# Minibinder design against a putative pre-16S rRNA nuclease

The target is a putative pre-16S rRNA nuclease from Alphaproteobacteria.

Target sequence: MPDKPQQDVASFLALSPEGPLLGIDPGTKRIGIAASDASRMIASPVGVLVRRRWREDLVHLQSLVDTRGVTGIVLGFPVNMDGSEGPRARSAWQTGINLQTGLGLPVLMWDERLSTFEAEEIIAGNESRGRHGKHWIDAVAASVILRDALAAIDRIEGPTGPA

Starting binder: SKRMRRKAEALIEDVKQLLAEAADNEDDPEEKLAMLKVAYDQFKSIASKFDASDVDEDMQKELKEIEEEFESLIEEAEKEQ

Structure prediction before any mutation:
């Protein structure tokens, strides 16, 4: 197991060739969570975890991993538009290390500049926009991150693909 | 193609599981609606890439039934809010 998260899709796939993925949008107070189907075609929001002590957060994430049979993690990597890494990006990188160590799963750091980020528009399209709608924005954001990573994974296989 | 046919079979199987789990979720209509809308948009996008050589008549019927179930569950979730 490498001691750092992966930033390259091909390197990540070598460590996690198949199975459901977990998508994570790392916030300061809340973690948005999404998951994929076993064939890695659809990314769906799963929930929002209010951050507590890391050990408690890890127990919750481990339960999701176990229940869903997760084999890898896609973690949002919020670099600045110019490519520089600010405090949010450094915090996300450390979270990636902690997830890899704590869950024993490979982590793909997903550069958020590569994503079409539409979480607020998805929530706005939901006519039930009360306080619950805003609560779920982090989970929807995680699903957008995961969706775009799944598209990149699919492109790696190319037109001929495996049999 | 064989790859596209396998993707269609996987999509059908995995989405049926997703819809069954969504149908059993009665705790939070907002959560259910967000999940269904996000999944449905992706389903439509992926399914639109299959042509007649990729899917047989039975699979076309299953894809149509999935589309109808998405719309039914979304409509139901919207009424519960």
């Amino acid at each position: 197991m490498p001691d750092k998260p992966q930033q390259d899709v091909a390197s990540f796939l070598a460590l996690s060739p198949e199975g459901p993925l977990l998508g994570i949008d790392p916030g300061t107070k809340r973690i948005g969570i999404a998951a994929s189907d076993a064939s890695r075609m659809i990314a769906s929001p799963v929930g929002v975890l209010v951050r507590r002590r890391w050990r408690e957060d890890l127990v919750h994430l481990q339960s999701l991993v176990d229940t869903r049979g997760v084999t890898g993690i896609v973690l949002g990597f919020p670099v600045n538009m110019d490519g520089s890494e600010g405090p949010r990006a450094r915090s996300a990188w450390q979270t990636g290390i902690n997830l890899q160590t704590g869950l024993g799963l490979p982590v793909l750091m997903w550069d958020e500049r590569l994503s079409t980020f539409e979480a607020e528009e998805i929530i706005a399209g939901n006519e039930s926009r009360g306080r619950h709608g805003k609560h779920w924005i982090d989970a929807v954001a995680a699903s957008v991150i995961l969706r775009d990573a799944l598209a990149a994974i699919d492109r790696i296989e190319g037109p001929t693909g495996p049999a | 193609s064989k790859r596209m046919r396998r993707k269609a079979e996987a999509l059908i199987e995995d989405v049926k599981q997703l819809l069954a789990e969504a149908a059993d979720n009665e705790d939070d209509p907002e959560e259910k609606l967000a999940m269904l809308k996000v999944a449905y948009d992706q389903f439509k996008s992926i399914a639109s890439k299959f042509d007649a050589s990729d899917v047989d008549e039975d699979m076309q019927k299953e894809l149509k039934e999935i589309e109808e179930e998405f719309e039914s569950l979304i409509e139901e979730a919207e009424k519960e809010q």

All structures and binding outcomes here come from computer prediction rather than measurement.

Step 1. The edit was R3Y, in the binder's first helix. R3 had formed a salt bridge with target D154, hydrogen-bonded to the G158 backbone and touched G161. Predicted binding was improved, and the edit was kept. Y3 hydrogen-bonded to both D154 and the G158 backbone while lying against G158 and P159. The ring probably gave this target loop a broader surface to rest on without sacrificing polar contact.

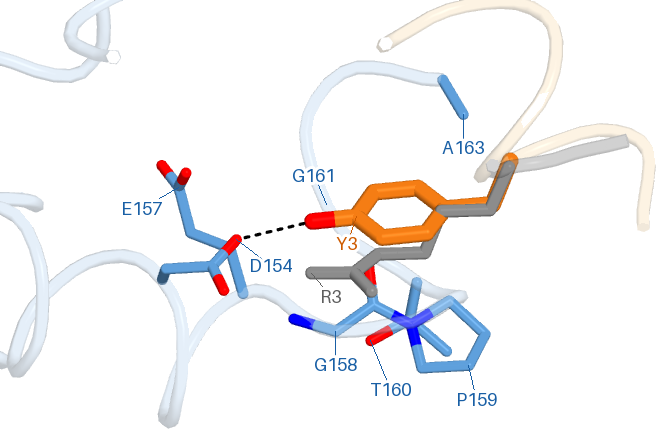
R3Y beside target D154, G158 and P159, with the old side chain gray, the new one orange and target residues blue. Dashes in these pictures mark polar contacts in a single prediction; a bond that most other predictions lack is treated as absent in the text.

Step 2. D28P, E30D and M35K were made together. Loop residue D28 had no stable contact; in the second helix, E30 had rested on target H132 and M35 had grazed S44 and P45. The design came out ahead in the prediction, and all three edits were carried forward. K35 lay against target P45 and W136, D30 made only glancing contacts, and P28 stayed off the interface. Binder V15 also reached target I42. Lysine's long chain may suit the two rings, and proline may stiffen the loop, but their contributions could not be separated.

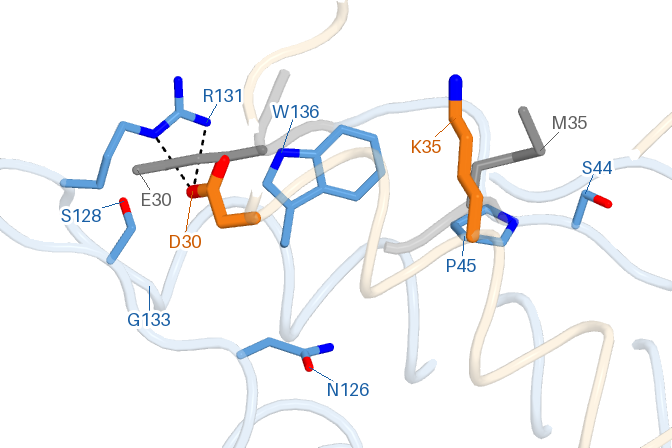
E30D and M35K with target S44, P45, N126, S128 and W136.

Step 3. V15M in the first helix was combined with L33V and K37M in the second. V15 had touched target I42, while L33 and K37 had both met N126. This variant scored far below the running best. M15 still touched I42, V33 met R129 instead, and M37 only brushed N126. Looser packing at N126 or crowding at I42 may have contributed, though these modest changes did not clearly explain so large a drop.

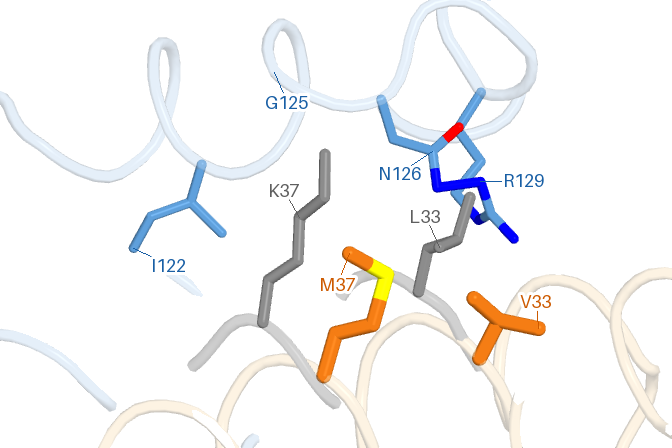
K37M and L33V near target I122, N126 and R129.

Step 4. The edits were L18Y, L33Q and Q81Y. L18, in the first helix, had skimmed target I42 and S44; L33 had touched N126, and the terminal Q81 had touched S128. The result was a much poorer predicted binder. Y18 hydrogen-bonded to target S44 and Y81 to the G130 backbone, while Q33 grazed S128. However, binder V15 lost target I42 and binder V38 lost target V140. The new bonds may have come at the expense of hydrophobic packing, with no single edit identifiable as the cause.

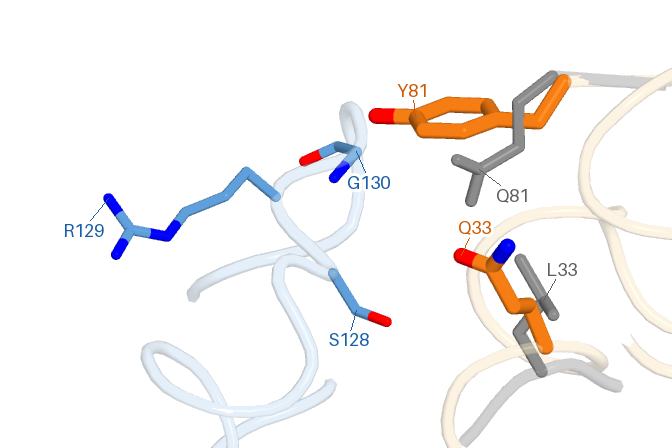
Q81Y and L33Q near target S128, R129 and G130, with the old binder laid onto the new pose.

Step 5. D30S altered the start of the second helix, where D30 had lightly touched target N126, S128 and W136. Predicted binding was essentially unchanged, so D30 stayed. S30 rested on target H132, suggesting that this peripheral position did not need a charge.

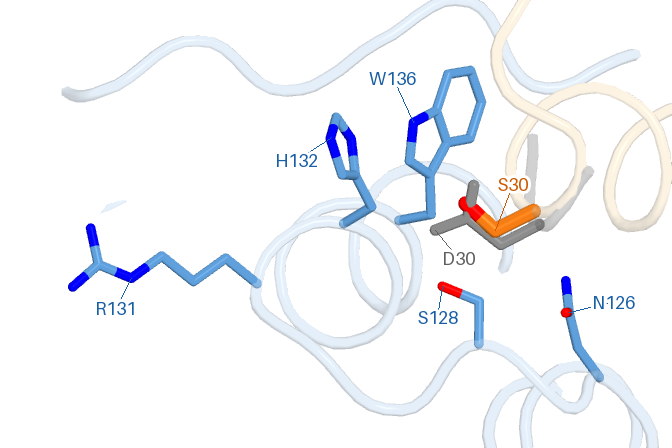
D30S among target N126, S128, H132 and W136.

Step 6. E31D shortened a second-helix side chain that had lain against target W136. The variant underperformed the running best in silico. D31 kept that contact and even added a hydrogen bond to W136. Aspartate offers less hydrocarbon to the ring and is less favorable in a helix, either of which might have outweighed the bond.

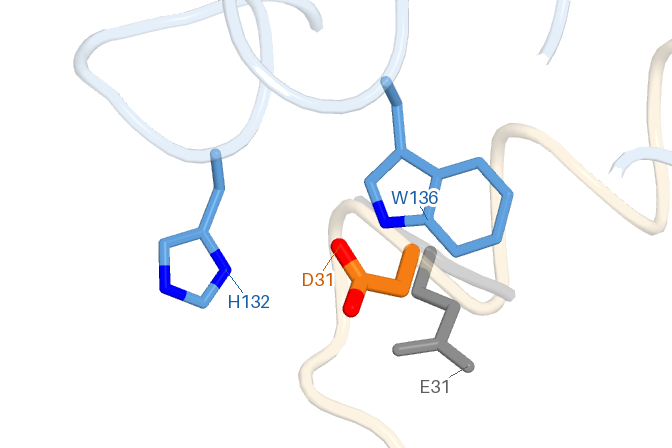
E31D next to target H132 and W136.

Step 7. E31V replaced the same glutamate on target W136 with a small hydrophobic residue. It scored about level with the running best and was not adopted. V31 touched both H132 and W136, while binder V38 lost target V140. The tryptophan contact apparently did not require an acid.

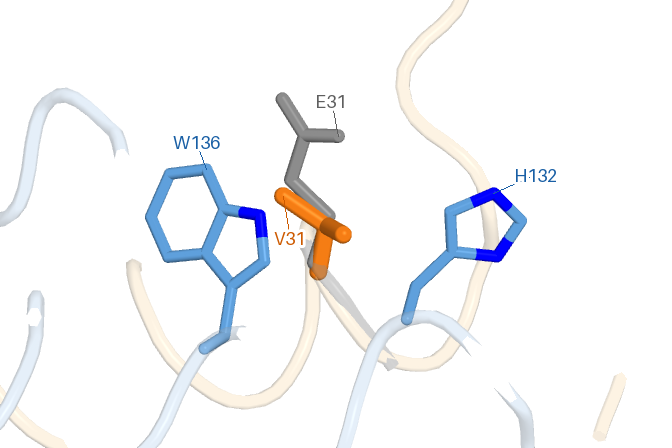
E31V with target H132 and W136.

Step 8. V38H changed a second-helix residue nestled among target P45, I122 and V140. Predicted binding was reduced. H38 retained I122 and hydrogen-bonded to S143, but lost P45 and V140. A polar ring was probably a poor match for this hydrophobic patch.

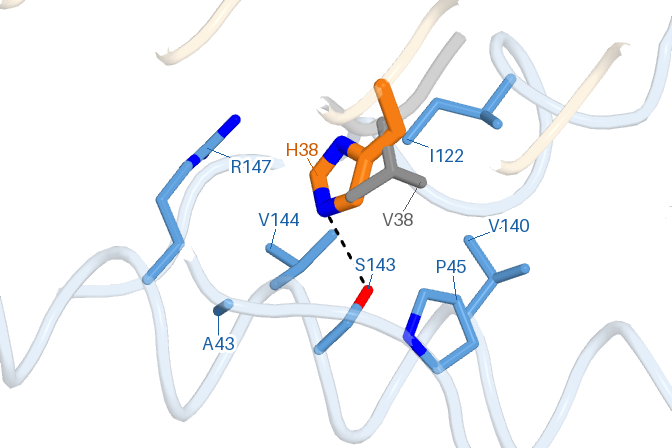
V38H among target P45, I122, V140 and S143.

Step 9. L11I, E31Q and K37L were tried as a set. L11, in the first helix, had touched target M41, E31 had touched W136, and K37 had touched N126. The design came out behind in the prediction. I11 met target M41 and I42, Q31 stayed on W136, and L37 shifted to I123 and R129. Elsewhere, binder K7, V15 and K35 lost their respective contacts with target M41, I42 and W136. Those losses may explain the decline, but could not be traced to one edit.

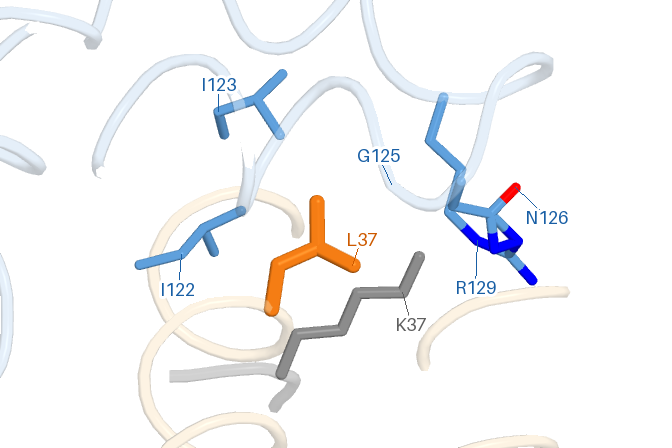
K37L near target I123, N126 and R129.

Step 10. The edit was D14T, in the first helix. D14 had hydrogen-bonded to target S39 while sitting close to the like charge of target D37. The variant outperformed the running best in silico and took its place. T14 hydrogen-bonded to target D37 and packed against it and I42, and binder A10 gained contact with target M41. Threonine likely helped by replacing charge repulsion with a hydrogen bond and offering a methyl group for packing.

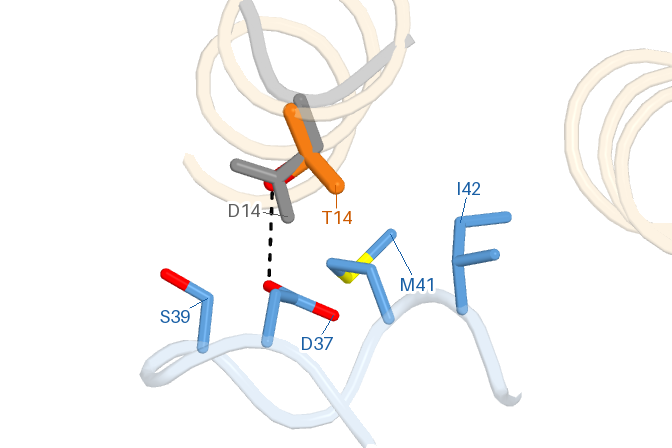
D14T with target D37, S39, M41 and I42.

Step 11. K7R exchanged a first-helix lysine that had leaned on target M41 and formed a salt bridge with D154. The prediction showed no real change, and K7 was retained. R7 preserved both interactions and added packing against D154, so either long, positive side chain seemed adequate.

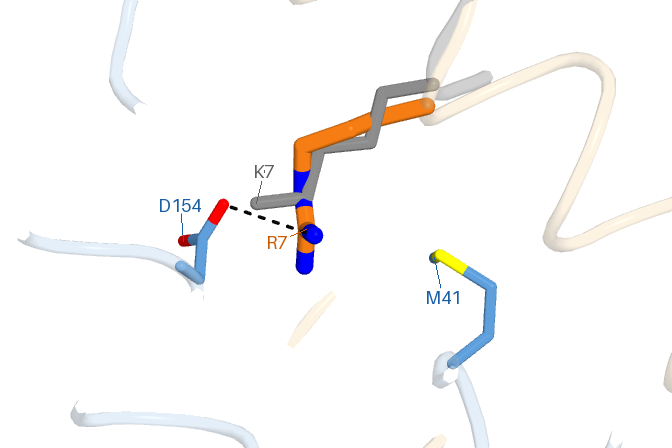
K7R beside target M41 and D154.

Step 12. E31Q was tested alone, removing the charge from the residue on target W136. It came out roughly even with the running best, and E31 remained. Q31 held the same contact, again suggesting that packing mattered more here than charge.

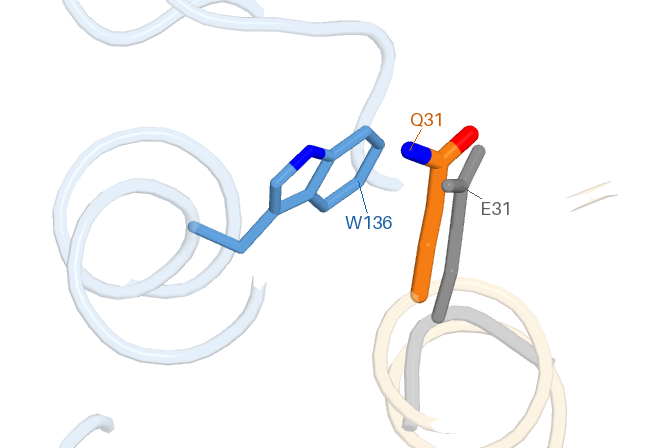
E31Q against target W136.

Step 13. K7R was combined with K37L and Q81L. K7 had engaged target M41 and D154, while K37 and Q81 had only brushed I122 and N126, respectively. Predicted binding stayed about the same, and none was kept. R7 maintained the salt bridge, L37 met target R129 and L81 met H132, while binder V38 lost I122. With E31Q and K37L now each tolerated in another variant, L11I became a possible cause of the decline in step 9, although it was never tested alone.

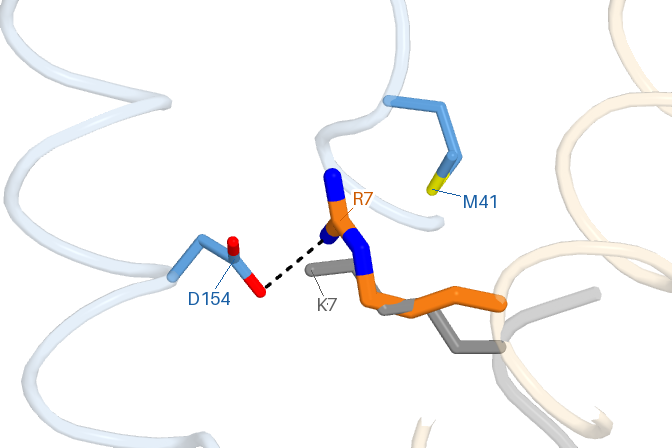
K7R with target M41 and D154.

Step 14. V38I enlarged the residue that touched target P45 and I122 in the running best. The variant was a comparable predicted binder, so V38 stayed. I38 kept both contacts and also reached V140. Unlike histidine, it preserved the aliphatic character that this patch seemed to prefer.

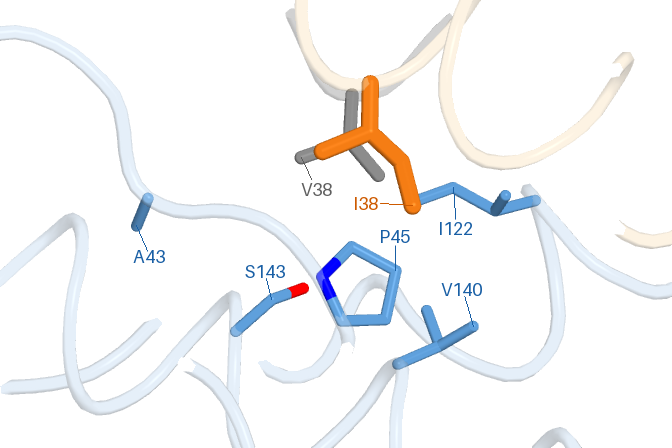
V38I among target P45, I122 and V140.

Step 15. K7R and V38I were joined by E67A. K7 had contacted target M41 and D154, V38 had contacted P45 and I122, and E67, in the third helix, had no lasting target contact. The combination scored much like the running best and was not carried forward. R7 and I38 repeated their earlier contacts, and A67 remained off the interface. The two conservative edits appeared to offer no more together than apart.

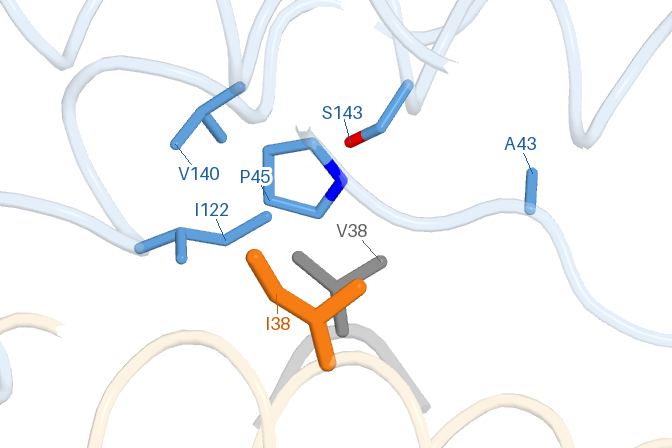
V38I with target A43, P45, I122, V140 and S143.

The best design overall came from step 10 and carried R3Y, D14T, D28P, E30D and M35K. It scored far above the starting binder, with a confidently predicted interface.

Final binder: SKYMRRKAEALIETVKQLLAEAADNEDPPDEKLAKLKVAYDQFKSIASKFDASDVDEDMQKELKEIEEEFESLIEEAEKEQ

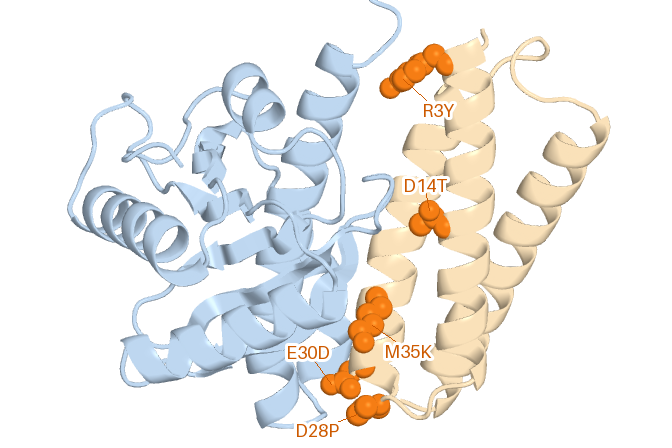
The final complex, with the target pale blue, the binder pale orange and side chains that differ from the start as orange spheres.

The predictions favored a binder that covers target M41 and I42 with nonpolar side chains, here A10, L11, V15 and I46. Along the first helix, they favored tyrosine at position 3 against target D154 and P159, lysine or arginine at 7 to pair with D154, and a small neutral hydrogen-bond donor such as threonine at 14, facing target D37.

On the second helix, they favored valine or isoleucine at 38 against target P45 and I122, and glutamate, glutamine or valine at 31 against W136. Binder K35 spanned target P45 and W136, and binder Q42 bonded to the target A43 backbone, though neither was tested alone. Binder D41 remained near the like charge of target E118, with no alternative tried.

The predictions argued against aspartate at binder positions 14 and 31, histidine at 38, and new hydrogen bonds gained at the cost of hydrophobic packing. Both large drops involved replacing binder L33, always alongside other edits, so that position warrants caution.